# Fitting a nanobody to a cysteine-rich CPCC domain

The surface this nanobody covers is made of several loops and a short stretch of helix. It belongs to the cysteine-rich CPCC domain-containing protein of Tenericutes bacterium ADurb.BinA124, and the sequence here may be one domain of that protein.

Target sequence: MEEQRIKDGMKECMVCHNFTLPKKSKFEICEICKWQNDEVAHDNPDEPSGGPNEMSLNEARKAWREGRPIK

Starting nanobody (VHH): QVQLQESGGGLVEAGGSLRLSCLGSGLVSSLIWMGWFRQAPGKEREFVASILTRNNTTNYADSVKGRFTISRDNAKNTVYLQMSSLKPEDTAVYYCAGVESFLDWVWGQGTQVTVSS

Backbone model:
């Protein structure tokens, strides 16, 4: 399981790796890539979680690396 | 509306350096993220480097860390990619990109970088 890092009081978005989330947030949307933080998606990164994101974590990471929108 | 235009591409020998520029025009204050992507022939487009506009925090692809530096000149609405220790595998079309609120991507036209051995 990959841990979200904390830097300068902000939590890492697990898609774009910018520190855009409040430290205690579990469900905030990353202002940059628009991925919504979701522990279920992080725990099962190859499967859509059934939550707010249509993509799995790894699908979203590939989209971001290629400059495509995240859903 | 925002437009982005790259410049500075060209032919360079391996081990050499090149600086790319990305000039923004229009409503550049709407961009919250700016970055560089590249695409080599027959390959998927890939992230290279980025900078957050609010605090200039940078990120780099592992393949370019320590060799490339992204920076921003806010007074000139320009983002730079300083490329050093260039390798033939860095050969690609380099695209400047930006993100506005709510997933609006803005793209430049691309500039060719060719690294000869």
């Amino acid at each position: 399981m990959e841990e979200q890092r904390i830097k300068d009081g902000m939590k890492e978005c697990m898609v774009c790796h910018n520190f855009t989330l409040p430290k205690k947030s579990k469900f905030e949307i990353c202002e940059i890539c628009k991925w919504q933080n979701d522990e279920v998606a992080h725990d099962n990164p190859d499967e859509p979680s059934g939550g707010p994101n249509e993509m799995s974590l790894n699908e979203a990471r590939k989209a971001w690396r290629e400059g495509r929108p995240i859903k | 509306q925002v437009q982005l235009q790259e410049s500075g591409g060209g032919l360079v020998e391996a081990g050499g350096s090149l600086r790319l520029s990305c000039l923004g025009s229009g409503l550049v204050s709407s961009l919250i993220w700016m970055g560089w992507f590249r695409q080599a022939p027959g390959k998927e487009r890939e992230f290279v480097a980025s900078i957050l506009t609010r605090n200039n925090t940078t990120n780099y692809a592992d393949s370019v860390k320590g060799r490339f530096t992204i920076s921003r000149d806010n007074a000139k609405n320009t983002v730079y990619l300083q490329m050093s220790s260039l390798k033939p595998e860095d050969t690609a079309v380099y695209y400047c990109a930006g993100v506005e609120s709510f997933l609006d991507w803005v793209w430049g036209q691309g500039t060719q970088v060719t690294v000869s051995s």

Every effect is judged from a predicted interface, so structures and outcomes alike are computed, not measured. Numbering is sequential along each chain and follows no antibody scheme. All substitutions are in the binder, and each step starts from the best design so far.

## The binder's CDR loops

Problem 1: What does Trp33→Phe/Leu103→Ser, in CDR1 and CDR3, do?

Solution: Predicted affinity decreases, and the starting design stays. Both substitutions remove hydrophobic surface, but neither the start nor the variant is placed reliably on the target, so contacts cannot explain the result.

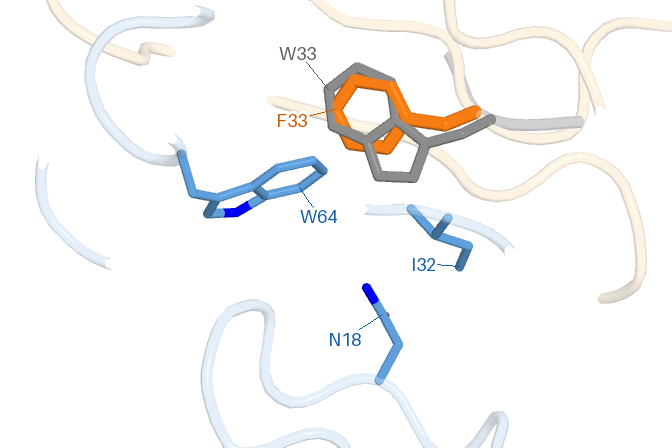
Trp33→Phe with target Asn18, Ile32 and Trp64, showing the old side chain in gray, the new one in orange and target residues in blue. Here and below, any dashes link polar atoms that lie close in one sampled model; the text counts only contacts that most of the models share.

Problem 2: How does Val99→Tyr fare in CDR3?

Solution: It is expected to reduce affinity, so valine remains. A large ring may fit poorly where a small branched side chain sits, although no dependable pose confirms this.

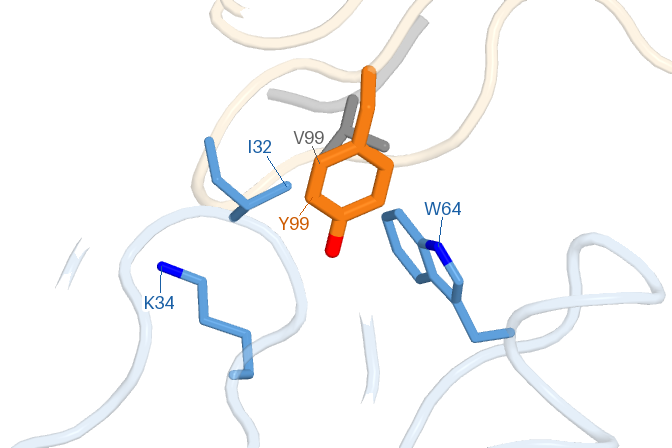
Val99→Tyr with target Ile32, Lys34 and Trp64.

Problem 3: What follows from Leu52→Lys/Arg54→Thr in CDR2?

Solution: Computed binding goes down, and the pair is dropped. It moves a positive charge along the loop and gives up a hydrophobic side chain, with unknown effects on contacts.

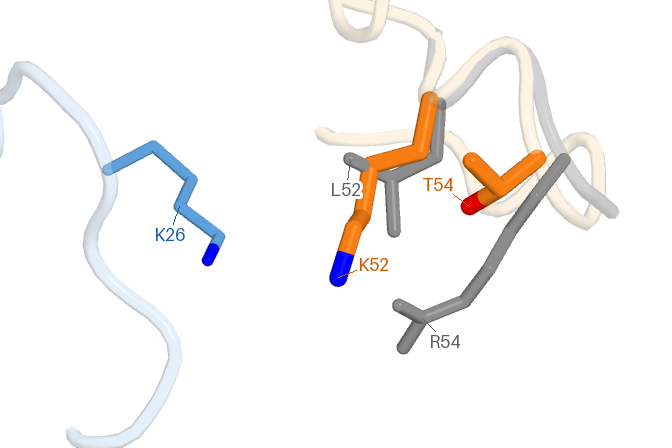
Leu52→Lys/Arg54→Thr with target Lys26, the old binder overlaid on the new pose.

Problem 4: What about Ser101→Thr/Phe102→Tyr in CDR3?

Solution: The pair is predicted to diminish binding and is left behind. It adds only a methyl and a hydroxyl group, and the docking is too uncertain to show which matters.

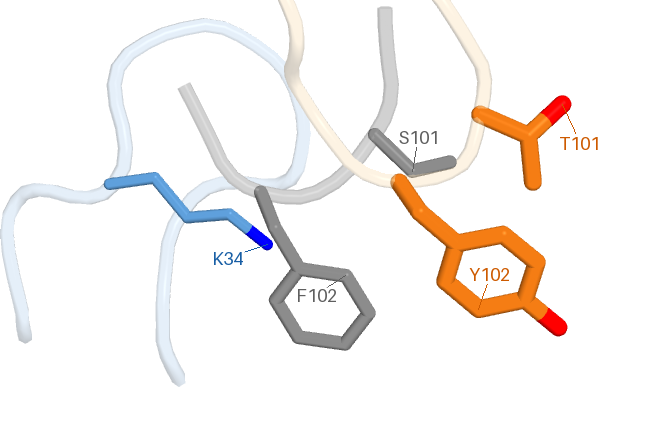
Ser101→Thr/Phe102→Tyr with target Lys34.

Problem 5: How does the binder respond to Ile32→Gln/Ser101→Lys?

Solution: Predicted affinity decreases, so neither is kept. CDR1 trades a hydrophobic side chain for an amide while CDR3 gains a positive charge, and the binding pose remains unsettled.

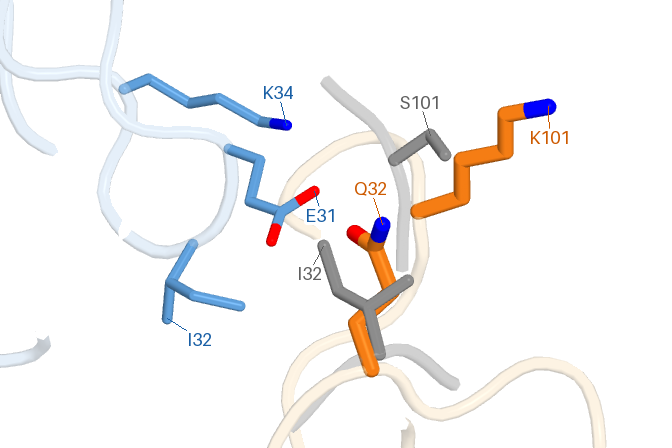
Ile32→Gln/Ser101→Lys with target Glu31, Ile32 and Lys34.

Problem 6: What comes of Asn59→Pro/Ser101→Thr/Leu103→Phe/Trp105→Tyr?

Solution: The set is predicted to be damaging and is discarded. Proline constrains the CDR2 backbone and the other three reshape CDR3, but no one of them can be blamed.

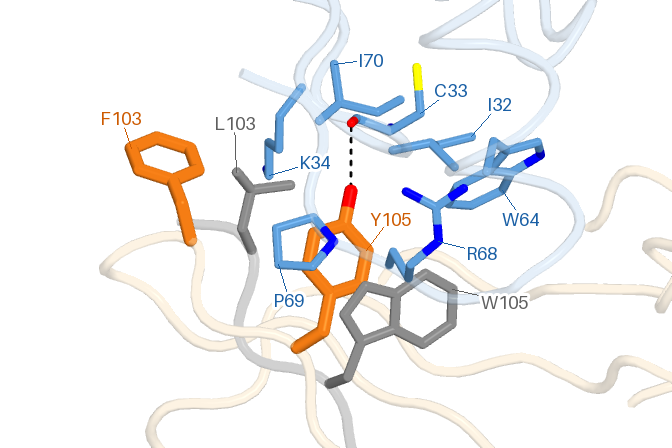
Trp105→Tyr/Leu103→Phe with target residues including Lys34, Trp64 and Pro69.

Problem 7: What is the effect of Leu52→Asn/Leu103→Tyr?

Solution: Computed binding goes down, and both leucines stay. The replacements add polar groups to CDR2 and CDR3, with no trustworthy pose to show whether they find partners.

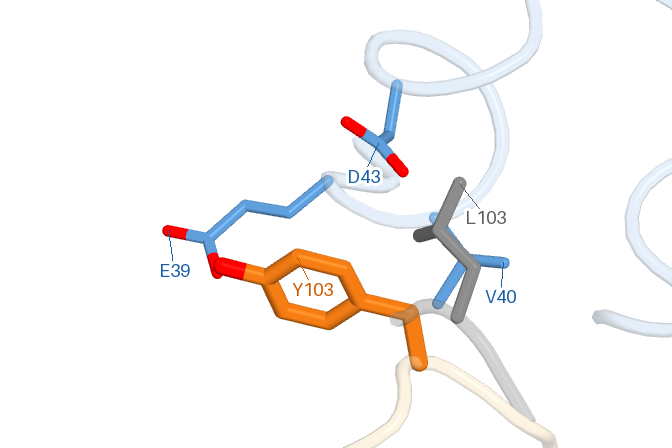
Leu103→Tyr with target Glu39, Val40 and Asp43, the old binder overlaid on the new pose.

## Aromatic positions and their neighbours

Problem 8: How does Trp33→Leu/Leu52→Asn compare?

Solution: It is expected to reduce affinity and is set aside. CDR1 loses a broad aromatic face and CDR2 becomes more polar, but the structure is too doubtful to supply a cause.

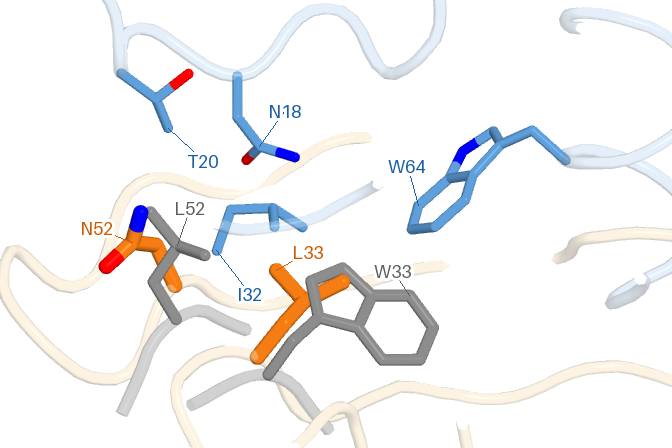
Trp33→Leu/Leu52→Asn with target Asn18, Thr20, Ile32 and Trp64.

Problem 9: What happens with Trp33→Tyr/Phe102→Tyr?

Solution: Predicted affinity decreases, leaving the start in place. Both positions are still aromatic, which suggests that ring size or polarity matters at one or both, though reliable contacts are lacking.

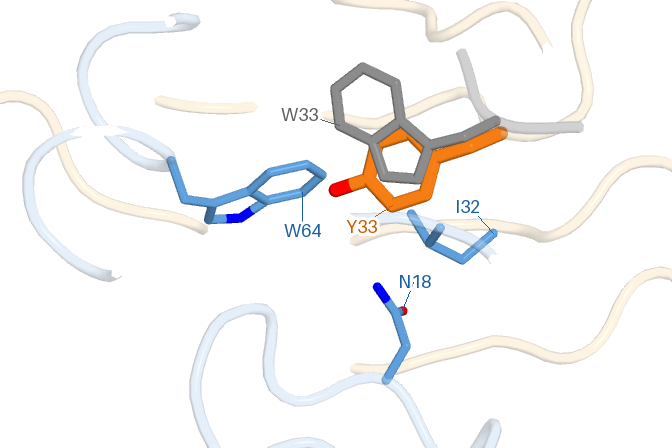
Trp33→Tyr with target Asn18, Ile32 and Trp64.

Problem 10: What does Phe102→Leu/Leu103→Asn do in CDR3?

Solution: It is predicted to be tolerated, with computed binding about unchanged, and is not adopted. Binder Asn103 rests against target Lys34, while binder Leu102 finds no lasting partner. Having an identifiable contact does not by itself make a design better.

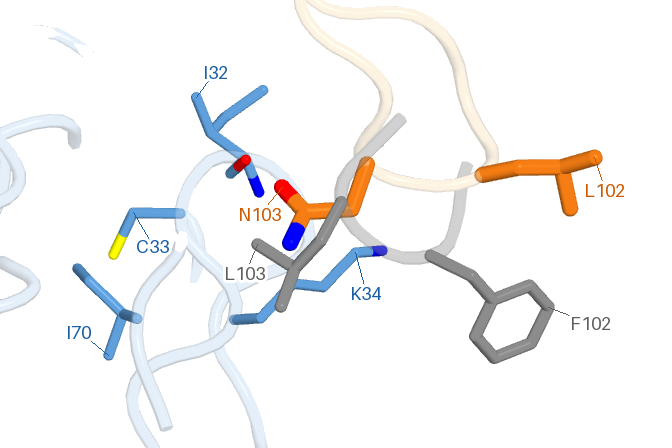
Leu103→Asn/Phe102→Leu with target Ile32, Cys33, Lys34 and Ile70.

Problem 11: How does Ser101→Asp fare alone?

Solution: It is predicted to diminish binding, so serine stays. A negative charge may be unwelcome at this CDR3 position, but the variant has no clear pose to show why.

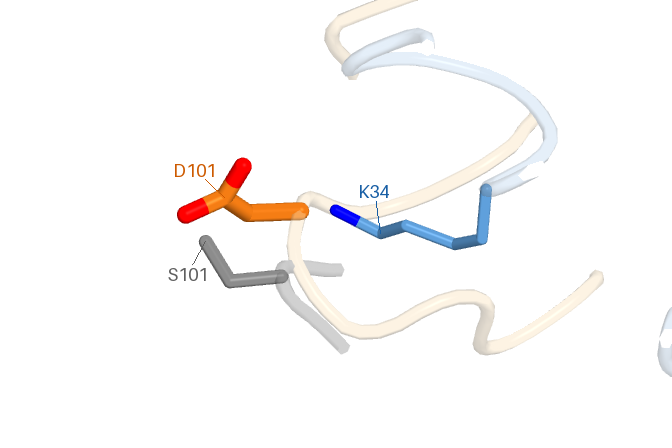
Ser101→Asp with target Lys34.

Problem 12: What follows from Ser30→Arg/Ile32→Val/Arg54→Gly/Thr57→Gln, across CDR1 and CDR2?

Solution: Predicted affinity increases, and all four enter the best design so far. The binder now takes a defined pose, with its Val32 against the hydrophobic Ile32 of the target. Binder Gln57 grazes target Lys7, and binder Arg30 and Gly54 make no consistent contact. Shifted charge or a more flexible CDR2 might contribute, but these sparse contacts do not explain the gain.

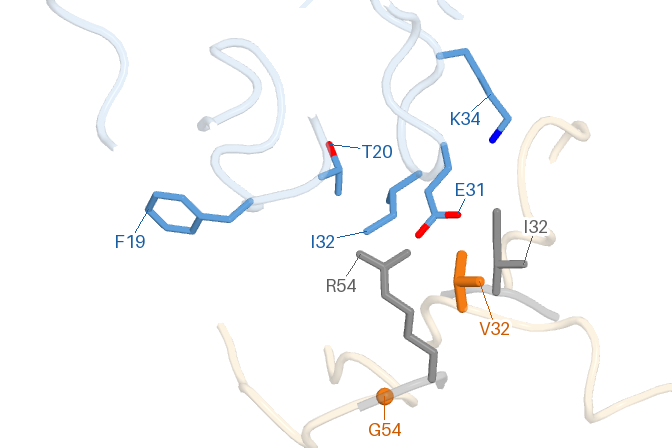
Ile32→Val/Arg54→Gly with target Phe19, Thr20, Glu31, Ile32 and Lys34.

Problem 13: What about Val99→Gly/Ser101→Asp in CDR3?

Solution: Computed binding goes down sharply, and the pair is rejected. Beforehand, binder Val99 lies against target Ile32 and binder Ser101 hydrogen-bonds to target Glu31. Afterwards the pose is uncertain. Glycine has no side chain to pack, and aspartate would plausibly repel the glutamate, which also fits step 11.

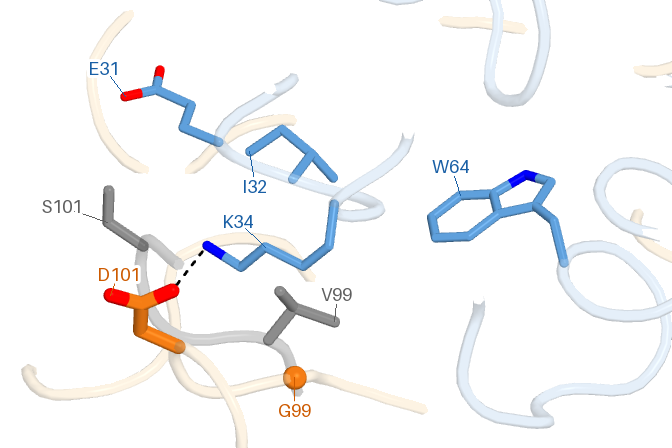
Ser101→Asp/Val99→Gly with target Glu31, Ile32, Lys34 and Trp64.

Problem 14: What is the effect of Leu52→Phe/Phe102→Tyr?

Solution: It is predicted to be very damaging, so neither is carried forward. In the best design so far, Leu52 fits against target Asn18 and Ile32. Binder Phe102 lies on target Ile29 and Glu31, with a hydrogen bond joining its backbone to that of Glu31. The variant no longer docks convincingly, perhaps because the new ring crowds position 52 or the added hydroxyl suits position 102 poorly.

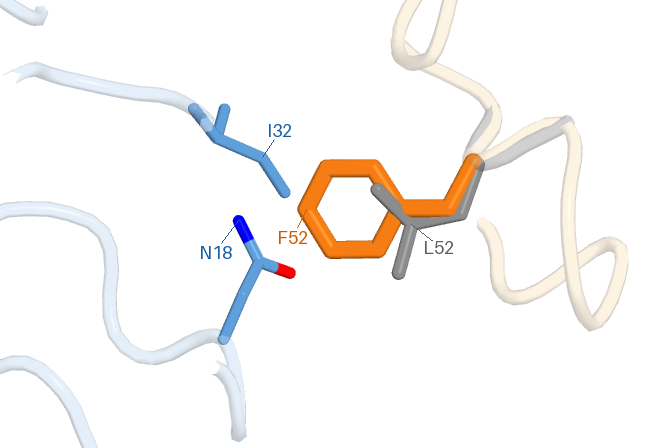
Leu52→Phe with target Asn18 and Ile32, the variant overlaid on the earlier design's pose.

## CDR3 and the loops beside it

Problem 15: How does the binder respond to Ser101→Arg/Phe102→Ile?

Solution: The pair is expected to enhance affinity and is kept. Binder Arg101 forms a salt bridge with target Glu31 in place of serine's hydrogen bond. Binder Ile102 loses the phenylalanine's contacts and only brushes target Lys34. Elsewhere, binder Glu100 gains a backbone hydrogen bond to target Lys34, and binder Trp105 meets target Pro69. Charge pairing may outweigh the lost packing, though arginine is not tested alone.

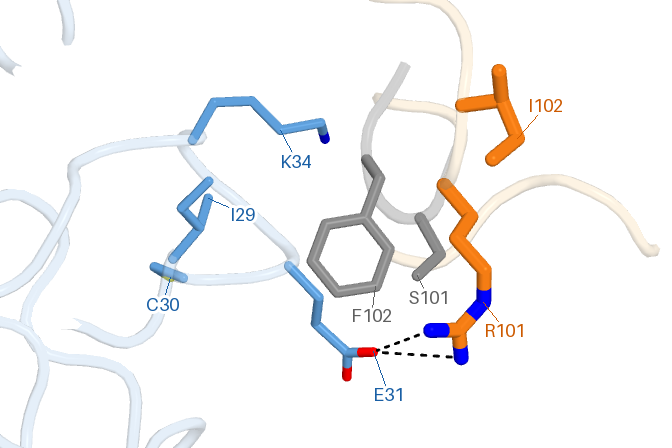
Ser101→Arg/Phe102→Ile with target Ile29, Cys30, Glu31 and Lys34.

Problem 16: What comes of Ile102→Phe/Trp105→His?

Solution: Computed binding goes up, and both are carried forward. The restored Phe102 regains its packing on target Ile29 and Glu31, along with the backbone hydrogen bond. Binder Trp105 spans target Trp64, Gly67, Arg68 and Pro69 and hydrogen-bonds to the Gly67 backbone, whereas the smaller histidine keeps only the packing on Trp64 and Gly67.

Other binder contacts shift too. Val99 moves from target Trp64 to target Ile32, Arg101 adds packing on target Glu31, and Asp104 forms a salt bridge with target Lys34. Binder Glu100 loses its bond to that lysine, and binder Glu44 loses a salt bridge with target Lys62. The gain may come from Arg101 and Phe102 engaging the target together, but histidine's share cannot be separated.

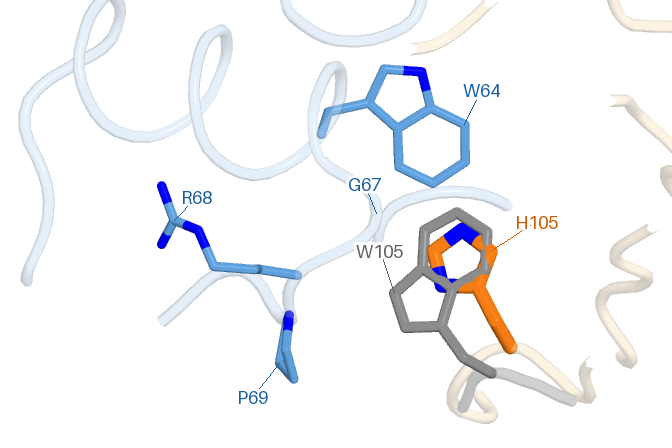
Trp105→His with target Trp64, Gly67, Arg68 and Pro69.

Problem 17: What happens with Trp33→Tyr/Gln57→Val/Asp104→Trp/His105→Trp?

Solution: Predicted affinity decreases steeply, and the set is dropped. Before the change, binder Trp33 sits against target Ile32 and Trp64, and binder Gln57 skims target Lys7 and Phe19. Binder Asp104 pairs with target Lys34, and binder His105 rests on target Trp64 and Gly67. The variant cannot be placed with confidence. Losing the salt bridge while putting two bulky rings side by side is a possible cause, as is the smaller ring at position 33.

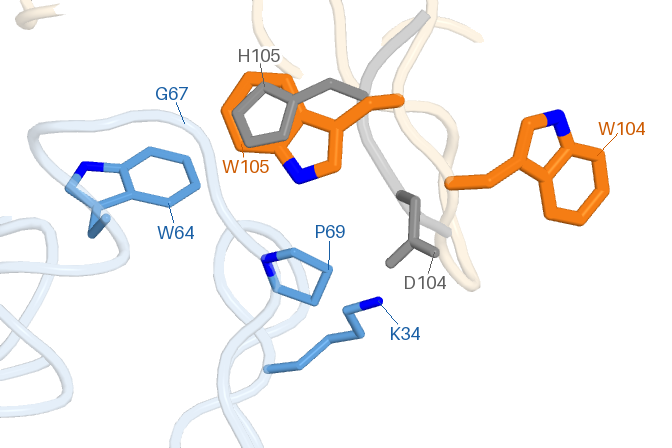
His105→Trp/Asp104→Trp with target Lys34, Trp64, Gly67 and Pro69, the variant overlaid on the earlier design's pose.

Problem 18: How does Val32→Ile fare in CDR1?

Solution: It is predicted to boost binding and joins the best design so far. Valine packs only against target Ile32, while isoleucine, one carbon larger, also reaches target Glu31. That extra packing is the likely reason. This return to the starting residue also suggests that the gain in step 12 comes from the other substitutions made there.

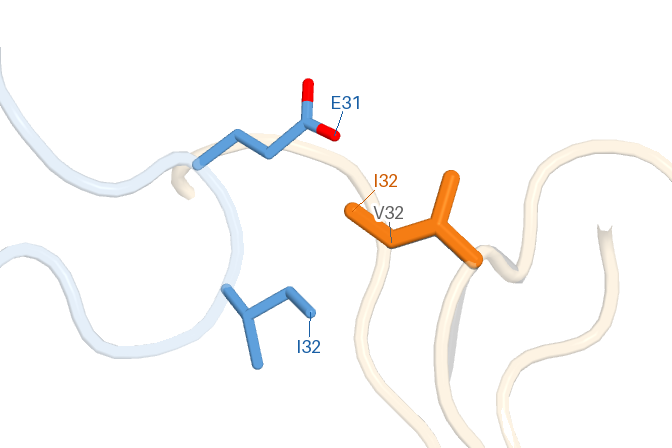
Val32→Ile with target Glu31 and Ile32.

Problem 19: What does Leu52→Phe/Arg101→Tyr/Phe102→Leu/Asp104→Ser do?

Solution: It is expected to reduce affinity greatly and is not kept. It replaces the binder residues that pack against target Asn18, Ile29 and Glu31, and no reliable pose remains. Tyrosine and serine are uncharged, so neither can maintain the salt bridges to target Glu31 and Lys34, which probably contributes. Phenylalanine at position 52 also appears in the large loss of step 14, but is never tried alone.

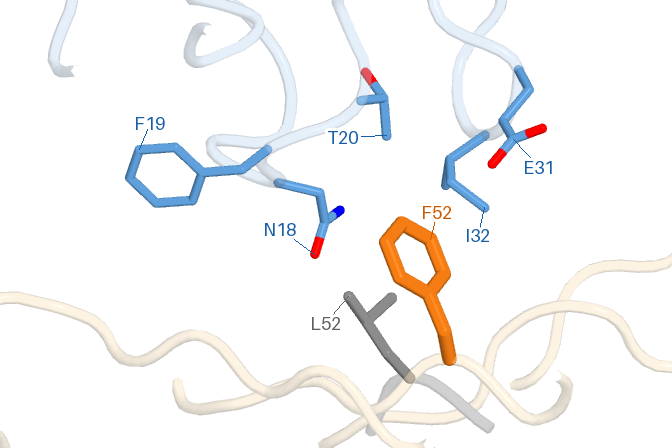
Leu52→Phe with target Asn18, Phe19, Thr20, Glu31 and Ile32.

## The whole interface

The best design overall comes from step 18 and differs from the start by Ser30→Arg/Arg54→Gly/Thr57→Gln/Ser101→Arg/Trp105→His. Its computed binding is far better than the start's, and its interface is predicted with confidence.

Final sequence: QVQLQESGGGLVEAGGSLRLSCLGSGLVSRLIWMGWFRQAPGKEREFVASILTGNNQTNYADSVKGRFTISRDNAKNTVYLQMSSLKPEDTAVYYCAGVERFLDHVWGQGTQVTVSS

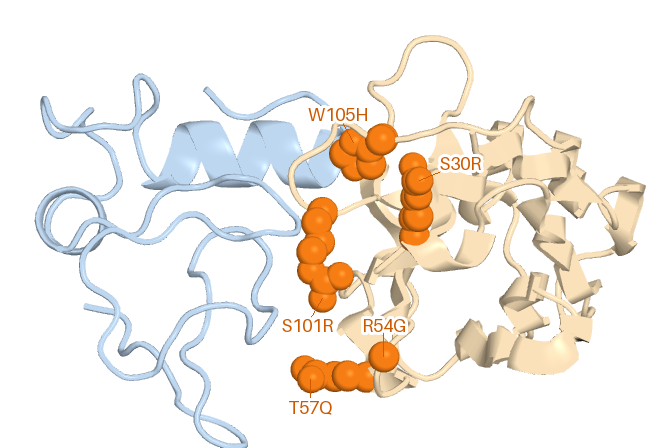
The final complex, with the target in pale blue, the binder in pale orange and side chains that differ from the start as orange spheres.

The predictions favor a binder that surrounds target Ile32 with hydrophobic side chains and pairs with the charges on either side of it. Binder Ile32, Trp33 and Val99 provide that cover, with Trp33 also reaching target Trp64. Binder Arg101 complements target Glu31, and binder Asp104 complements target Lys34. Phenylalanine at binder position 102 packs against target Ile29 and Glu31, while binder Leu52 and Asn59 meet target Asn18 through packing and a hydrogen bond, respectively.

The target stretch from Trp64 to Gly67 is held by binder His105 and the framework residues Phe37, Glu44, Arg45, Phe47 and Trp107, largely through aromatic packing and hydrogen bonds to the target backbone. Those framework positions are untested, including Glu44, which sits near the like charge of target Glu66.

The predictions most directly disfavor aspartate at binder position 101 and tyrosine at 99. On the weaker evidence of combined substitutions, they also favor keeping Trp33 and Leu52, avoiding glycine at 99 and tyrosine at 102, and preserving both salt bridges.